The target is a bacterial blue (type 1) copper domain-containing protein.

Target sequence: MKRIWRGIGVLAVAALVASSPVTAQSPELGPTLTIQTFQFRPNPIEVQAGTQVTWINQDDIRHTITSGTPENRDGRFDAPLAGKGAKFTFTFTQPGTYSYFCDRHQHMRGQIHVK

Starting minibinder sequence: PSENQVYDYFFKQFQKKMKKLKKKLKQQSQEQQQYLEEQIEQQFKQIMQKLDRMFDRMDEREKRRFIYDFFNQ

Backbone model:
């Protein structure tokens, strides 16, 4: 039982076996963020660790949800939003402040505060 | 230079217009303020959409020429 908790930092490994009663459960549903008028809304936001966040593109323009900043990319995610109605979903498991931006329109910047 | 310099220029103009509007309209109703803010946002959206689609049709040389001309007029 204690080894399963130490393995949480290895999410791909945690997908091994679900025979344990561990609380590595479905992500909690979190907010839906929109991309509209070349802006992220709402921004910033605060969520609890384990929260699933969904972005929906409402612009008739291609955008991205790219983790980090244009100056310091961190590689956590980089998702295209090809057009209006495109979605991206990500689950934040660790507390911290997570910057993101649109790589096509780099003035578009946001933050997720995970507690 | 990149197209992001042009996007940033118009974003800053949008921010200035919005800030100026909010100062002018502190004495106005919230409905009037929101309506005018939406108009400024729609103008910004239209400019940015046109620029994005225009740059998508350009090669790198054409972009460099456009950006140079844009900032040197």
């Amino acid at each position: 039982m204690k080894r399963i908790w130490r393995g949480i930092g290895v999410l791909a490994v945690a997908a091994l076996v679900a025979s344990s009663p561990v609380t590595a459960q479905s992500p909690e549903l979190g907010p839906t963020l929109t991309i509209q008028t070349f802006q992220f809304r709402p921004n910033p936001i605060e969520v609890q660790a384990g929260t699933q966040v969904t972005w929906i593109n409402q612009d008739d323009i291609r955008h991205t949800i790219t983790s980090g900043t244009p100056e310091n990319r961190d590689g956590r995610f980089d998702a295209p939003l090809a057009g209006k109605g495109a979605k991206f979903t990500f689950t934040f498991t660790q507390p911290g402040t997570y910057s993101y931006f649109c790589d096509r329109h780099q003035h578009m910047r946001g933050q997720i505060h995970v507690k | 230079p990149s197209e992001n310099q042009v996007y940033d220029y118009f974003f800053k103009q949008f921010q200035k217009k919005m800030k100026k509007l909010k100062k002018k309209l502190k004495q106005q109703s919230q409905e009037q303020q929101q309506y005018l803010e939406e108009q400024i946002e729609q103008q910004f959206k239209q400019i940015m959409q046109k620029l994005d689609r225009m740059f998508d049709r350009m090669d790198e040389r054409e972009k460099r020429r456009f950006i140079y001309d844009f900032f040197n007029q």

Every structure and binding outcome described here was predicted by computation, and none was measured.

## Round 1

The modeled complex suggested that the binder edits Asn4Gln, Phe11Tyr and Leu25Met loosened binding relative to the starting design, which remained the reference (the best design so far). On the binder's first helix, Gln4 kept the hydrogen bond to the backbone of target Gln106, Tyr11 still lay against target His107, and position 25 stayed off the interface. On its second helix, Phe44 lost contact with target Phe38. The slightly larger side chains may have disturbed the fit.

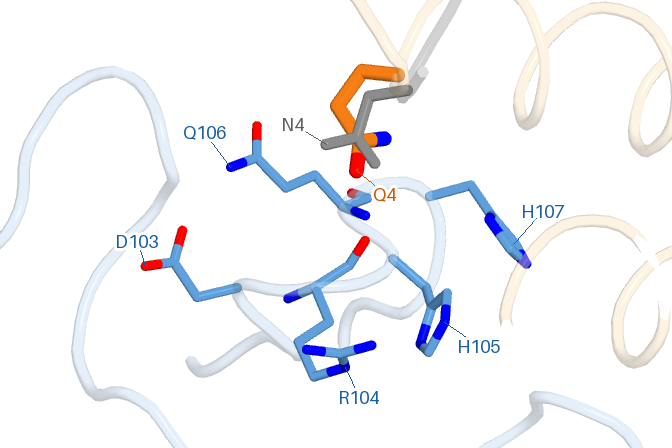
Asn4Gln, with the old side chain in gray, the new one in orange and target residues Asp103 to His107 in blue. Dashes in these pictures mark polar contacts in a single prediction; the description keeps to bonds found in a majority of the models.

## Round 2

Glu41Asp and Phe44Glu versus the reference gave a large predicted advantage to the reference. Binder Glu41 had formed a salt bridge with target Arg41, and binder Phe44 had rested on target Phe38. The variant could not be placed reliably on the target. Putting a charge where two hydrophobic rings had met was a plausible cause.

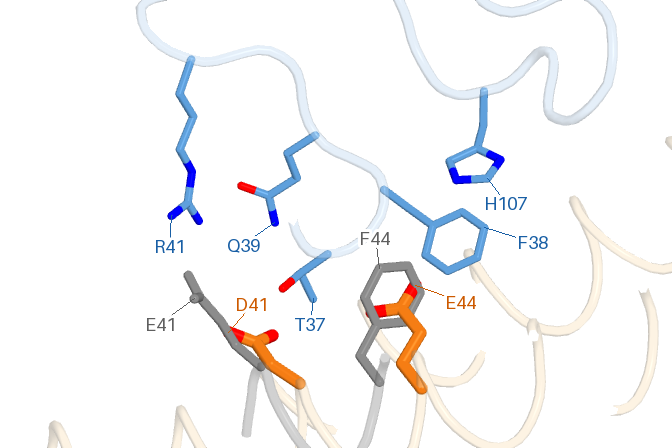
Glu41Asp and Phe44Glu with target Thr37, Phe38, Gln39 and Arg41.

## Round 3

Gln49Thr and Asp52Ser, compared with the reference, produced tighter predicted binding, and both were carried forward. On the second helix, Thr49 kept glutamine's contacts with target Phe38 and Ile61. Binder Ser52 still touched target Ile61 and hydrogen-bonded to target His105, but gave up aspartate's salt bridge to target Arg104. Binder Asp56 also lost its bridge to target Arg62. Small, neutral side chains may have suited this partly hydrophobic patch because they cost less to remove from water.

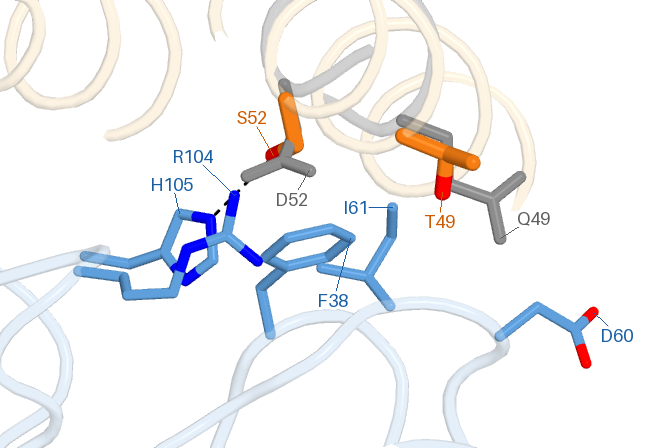
Asp52Ser and Gln49Thr with target Phe38, Ile61, Arg104 and His105.

## Round 4

Modeling indicated that Phe44Leu, Met48Phe and Arg53Lys weakened binding relative to the new reference. Binder Leu44 no longer reached target Phe38, while Phe48 touched both that ring and target His107, and Lys53 stayed on target Ile61. The binder shifted, gaining salt bridges to target Arg62 and Arg104 but losing contacts with target Gln39 and Arg41. Moving the aromatic bulk one helical turn along may have tilted it.

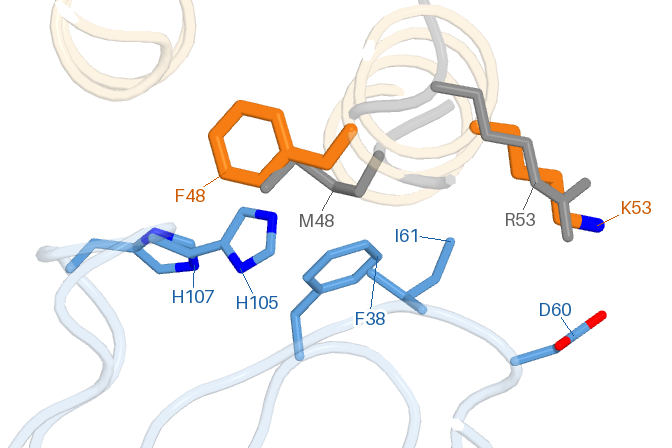
Met48Phe and Arg53Lys with target Phe38, Asp60, Ile61 and His107.

## Round 5

With Tyr7Ala, Phe11Arg and Glu41Lys set against the reference, the prediction strongly favored the reference. Binder Ala7 only grazed target His105, where tyrosine had packed, although Arg11 still met target His107. Binder Lys41 replaced the salt bridge to target Arg41 with a like charge. Two lost rings and a charge reversal could each have contributed.

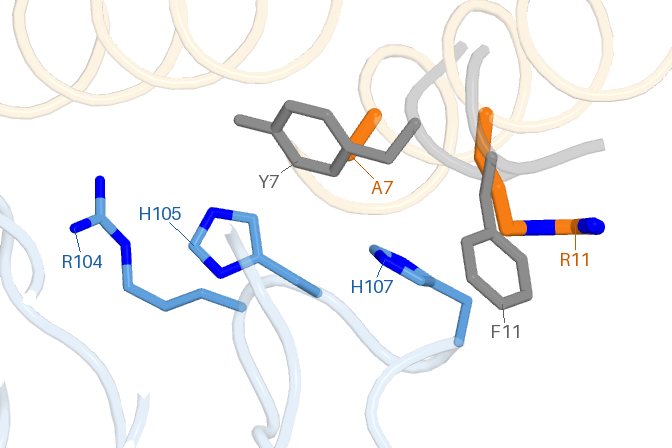
Tyr7Ala and Phe11Arg with target Arg104, His105 and His107.

## Round 6

Asp8Asn, Gln42Thr and Met48Ile produced looser predicted binding than the reference. Binder positions 8 and 42 made little or no contact before or after. Ile48 still met target Phe38, but the binder moved and lost links to target Gln39, Arg41 and the Gln106 backbone. Branched isoleucine may have adapted to this surface less easily than flexible methionine.

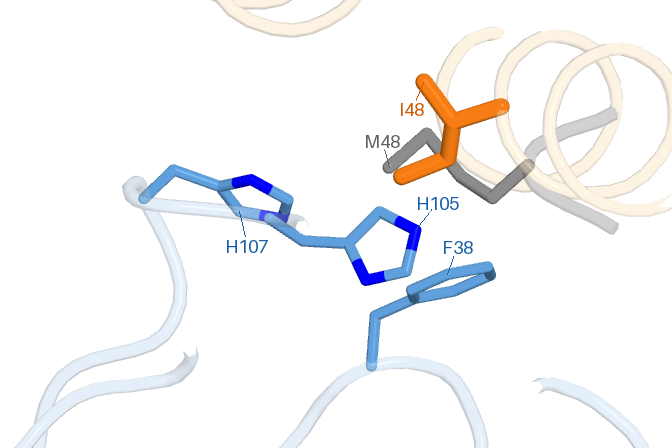
Met48Ile with target Phe38, His105 and His107.

## Round 7

The modeled complex suggested that Glu31Gln and Lys45Thr greatly loosened binding compared with the reference. Binder position 31 remained outside the interface. Thr45 kept lysine's contact with target Thr37 and added target Phe38, while binder Thr49 came off target Ile61. These modest changes did not explain so large a loss.

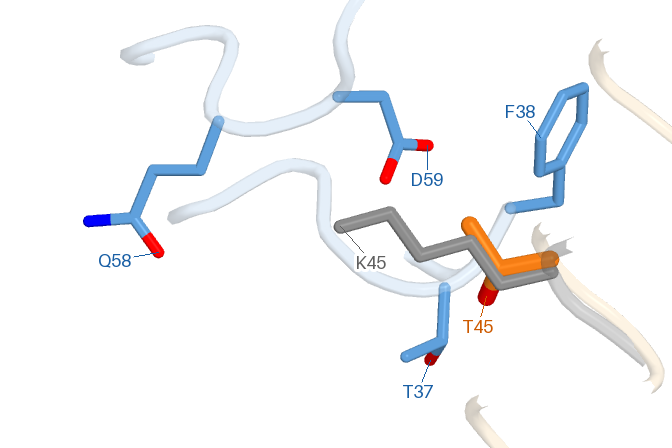
Lys45Thr with target Thr37, Phe38, Gln58 and Asp59.

## Round 8

Asp8Ala, Phe14Tyr and Glu41Asp versus the reference gave the predicted advantage to the variant, which became the new reference. Binder Tyr14 kept its ring against target Gln39 and added a hydrogen bond to it. The shorter Asp41 preserved the salt bridge to target Arg41 and also touched target Thr37, while Ala8 gave up only a marginal contact.

Nearby, binder Phe11 gained target Gln39, and binder Phe44 moved from target Phe38 to Thr37. A closer fit along this stretch probably helped, though no single edit could be credited. The tolerance of Asp41 here also pointed to Phe44Glu as the likelier problem in round 2.

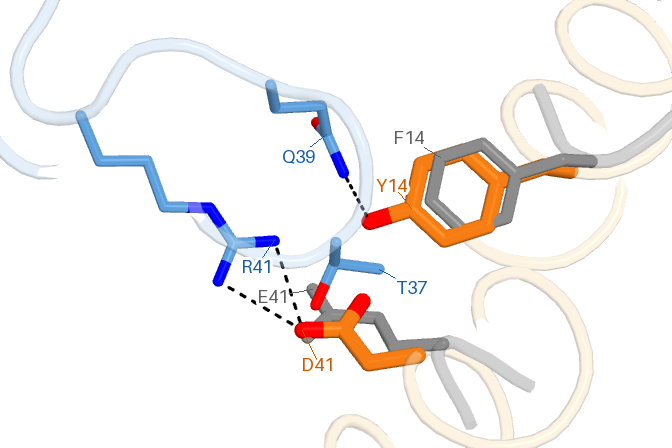
Glu41Asp and Phe14Tyr with target Thr37, Gln39 and Arg41.

## Round 9

Lys20Gln and Gln46Arg produced predicted binding about equivalent to the reference and were not kept. Neither binder position held a lasting contact before or after, which probably explained why changing their charges mattered little.

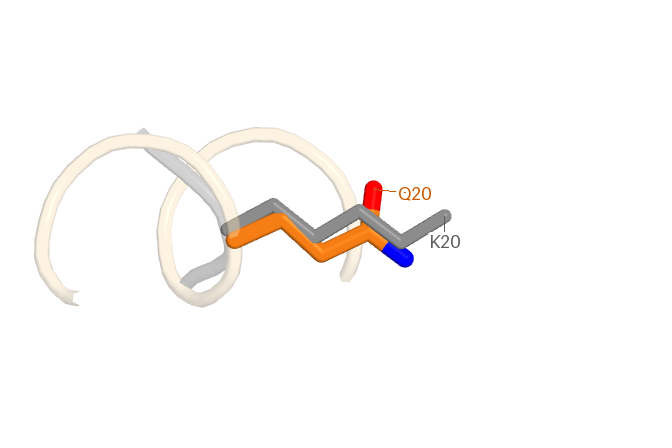
Lys20Gln, with no target residue near enough to be drawn.

## Round 10

The model indicated that Phe11Thr and Tyr14Ser sharply weakened binding relative to the reference. Binder Thr11 retained target His107 but lost target Gln39, and Ser14 kept neither tyrosine's packing nor its hydrogen bond. The salt bridge to target Arg41 also disappeared. A hydroxyl apparently did little at position 14 without a ring to carry it to the target.

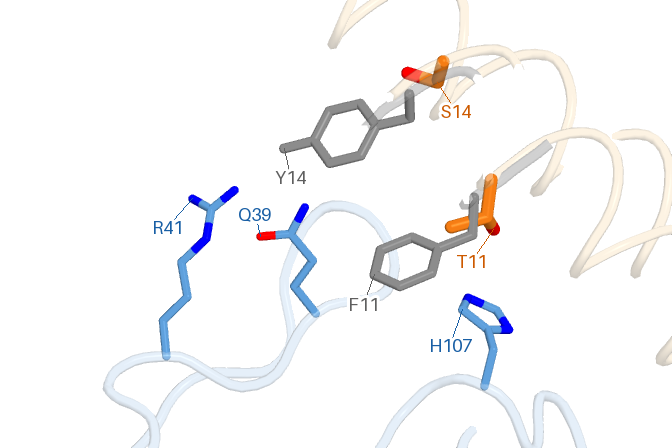
Phe11Thr and Tyr14Ser with target Gln39, Arg41 and His107.

## Round 11

For Tyr14Phe, Asp41Asn and Met48Asp against the reference, the computed advantage lay heavily with the reference. Binder Phe14 left target Gln39, and neutral Asn41 could not form the salt bridge to target Arg41. Binder Asp48 exchanged packing against target Phe38 for a hydrogen bond to target His105, and the whole binder shifted. The new polar contacts seemed a poor substitute for those lost.

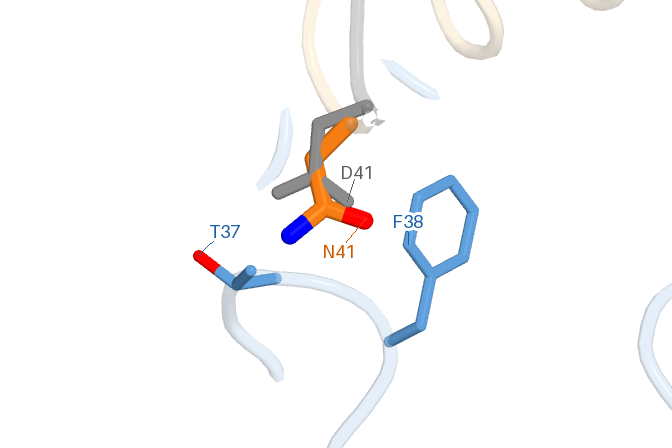
Asp41Asn with target Thr37 and Phe38, the old binder overlaid on the new pose.

## Round 12

Tyr7Thr and Phe44Gln, compared with the reference, produced much looser predicted binding. Binder Thr7 still touched target His105, but Gln44 lost phenylalanine's contact with target Thr37. Binder Phe11 and Tyr14 also stopped packing against target Gln39, suggesting that the replaced rings had helped seat their neighbors.

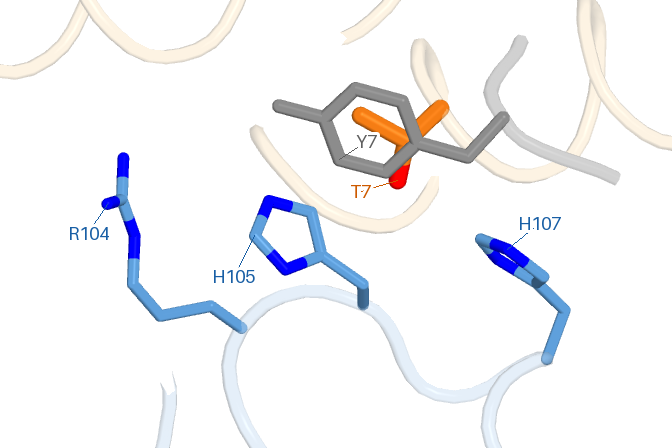
Tyr7Thr with target Arg104, His105 and His107.

## Round 13

The modeled complex suggested that Phe11Tyr, Asp41Leu and Asp56Ile left binding far weaker than in the reference. Binder Tyr11 kept target His107 but lost target Gln39. Leu41 still lay against target Thr37, yet replacing the two binder aspartates removed the salt bridges to target Arg41 and Arg104. Hydrophobic side chains were probably poor partners for these arginines.

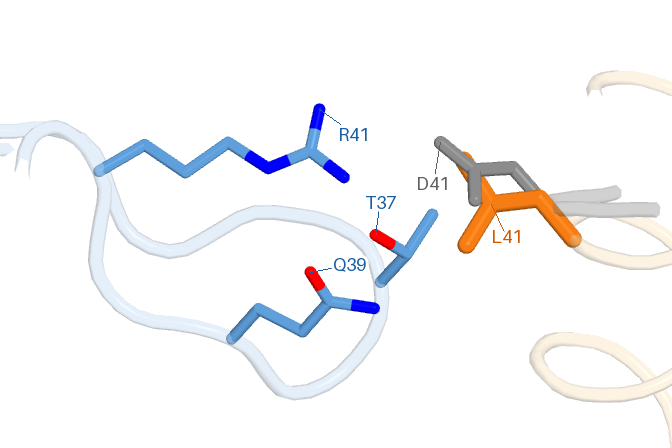
Asp41Leu with target Thr37, Gln39 and Arg41.

## Round 14

Tyr7Trp, Phe11His and Asp41Ile versus the reference gave a predicted advantage to the reference. Binder Trp7 stayed on target His105 and added a hydrogen bond to the backbone of target Arg104. However, binder His11 and Tyr14 lacked the earlier packing against target Gln39, and Ile41 could not pair with target Arg41. Those losses seemed to outweigh the gain.

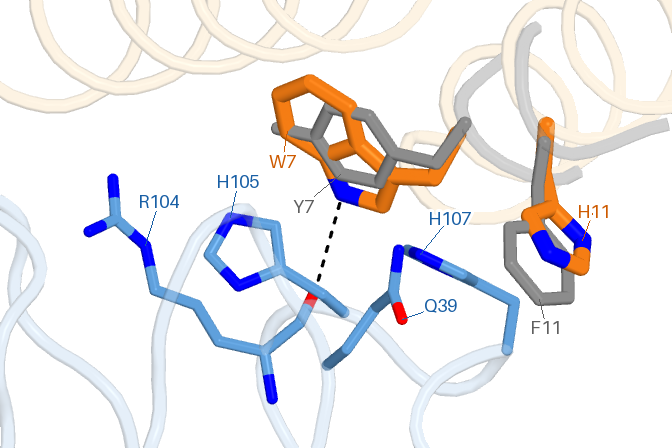
Tyr7Trp and Phe11His with target Gln39, Arg104, His105 and His107.

## Round 15

Met48Gln and Thr49Trp produced far weaker computed binding than the reference. Both kept their old partners and gained one, Gln48 hydrogen-bonding to target His107 and Trp49 reaching target Asp59. Yet the first helix lost its hydrogen bonds to target Gln39 and Gln106. Extra bulk at position 49 or polarity at 48 may have unsettled the wider interface.

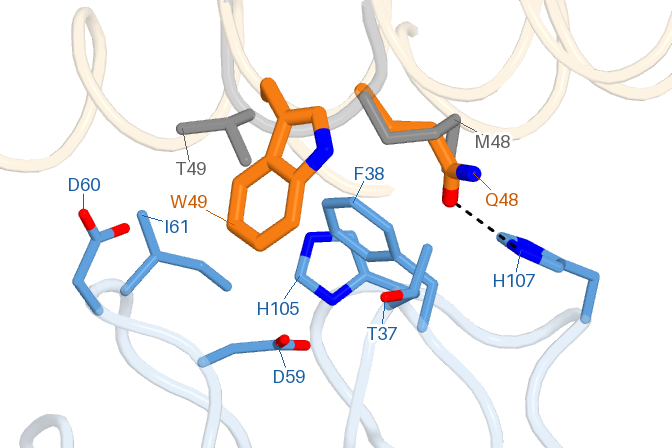
Thr49Trp and Met48Gln with target Phe38, Asp59, Ile61 and His107.

## Round 16

Modeling suggested that Asn4Met, Phe11Val and Met48Glu greatly loosened binding relative to the reference. No dependable arrangement of the complex emerged, so the new contacts were unknown. The edits removed a hydrogen-bonding partner for target Gln106, a ring touching target Gln39 and His107, and a hydrophobic partner for target Phe38. As in round 11, an acid at binder position 48 was a likely contributor.

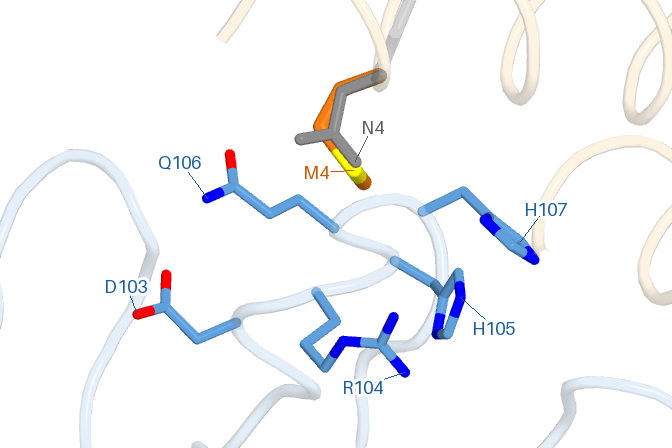
Asn4Met with target Asp103 to His107, the variant overlaid on the earlier design's pose.

## Round 17

When Asp41Glu, Lys45Trp and Ser52Ala were weighed against the reference, the prediction favored the reference. Binder Glu41 kept its salt bridge and added a hydrogen bond to target Thr37, while Trp45 covered target Thr37 and Phe38. Binder Ala52 preserved serine's packing but not its hydrogen bond to target His105. That loss may have mattered, as may crowding by tryptophan, since binder Phe44 and Thr49 each lost a contact.

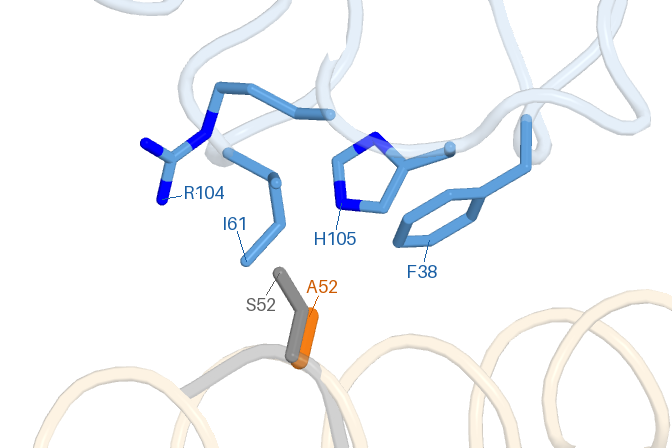
Ser52Ala with target Phe38, Ile61, Arg104 and His105.

## Round 18

Asn4Phe, Arg53Gln and Asp56Asn, compared with the reference, produced much looser predicted binding. Binder Asn4 and Arg53 had hydrogen-bonded to the target backbone at Gln106 and Asp60, respectively, and binder Asp56 had paired with target Arg104. The variant's position on the target was uncertain, perhaps because these polar anchors were all altered at once.

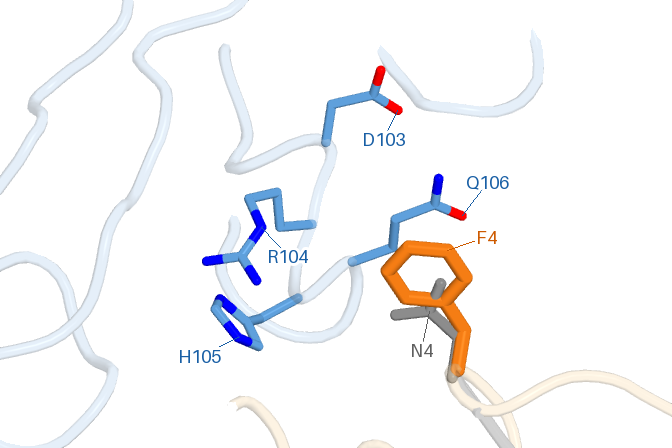
Asn4Phe with target Asp103 to Gln106, the variant overlaid on the earlier design's pose.

## Round 19

The modeled complex suggested that Asp41Glu, Thr49Gln and Ser52Asp, each restoring a starting residue, loosened binding relative to the reference. Binder Glu41 added a hydrogen bond to target Thr37, and Gln49 kept threonine's partners. Binder Asp52 regained the salt bridge to target Arg104 but lacked serine's contact with target Phe38. Further bridges formed to target Asp60 and Arg62. As in round 3, compact side chains appeared to matter more than additional charge pairs.

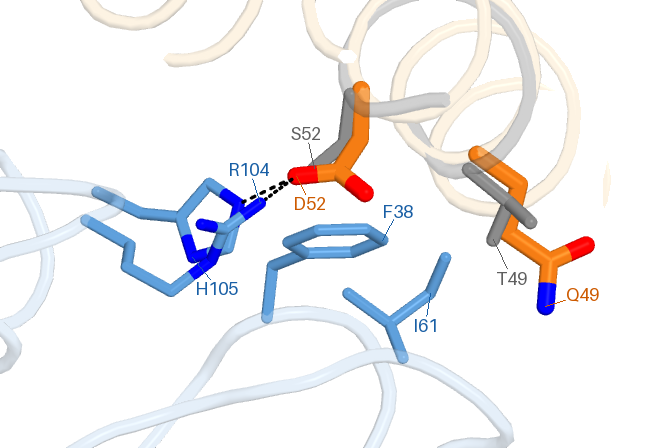
Ser52Asp and Thr49Gln with target Phe38, Ile61, Arg104 and His105.

## The resulting design

The best design was the variant from round 8, carrying Asp8Ala, Phe14Tyr, Glu41Asp, Gln49Thr and Asp52Ser. Its interface was modeled with confidence, and it was predicted to bind far better than the start.

Final sequence: PSENQVYAYFFKQYQKKMKKLKKKLKQQSQEQQQYLEEQIDQQFKQIMTKLSRMFDRMDEREKRRFIYDFFNQ

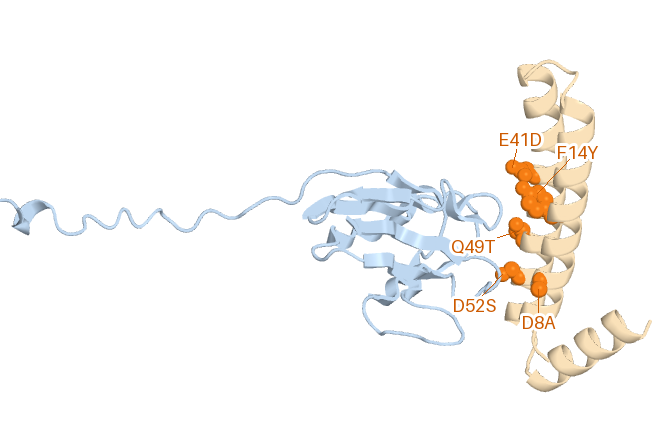
The whole final complex, with the target in pale blue, the binder in pale orange and side chains that differ from the start as orange spheres.

## What the predictions favored

On the binder's first helix, the predictions favored Asn4 bonding to the backbone of target Gln106, followed by a row of aromatic rings. Tyr7 lay on target His105, Phe11 spanned target Gln39 and His107, and Tyr14 both packed against and hydrogen-bonded to target Gln39.

On the second helix, they favored acids at positions 41 and 56, facing target Arg41 and Arg104. Between these, binder Phe44 and Lys45 covered target Thr37, and flexible, hydrophobic Met48 met target Phe38. Small, neutral Thr49 and Ser52 fitted against target Phe38 and Ile61, with the serine bonding to target His105. Binder Arg53 reached the backbone of target Asp60.

Because edits always came in groups, these preferences remained inferences. The predictions argued against shrinking the aromatic residues, placing charged or polar groups at binder positions 44 and 48, removing the acid at 41, and adding bulk at 45 or 49. They also disfavored new contacts gained at the expense of those with target Gln39 and Arg41.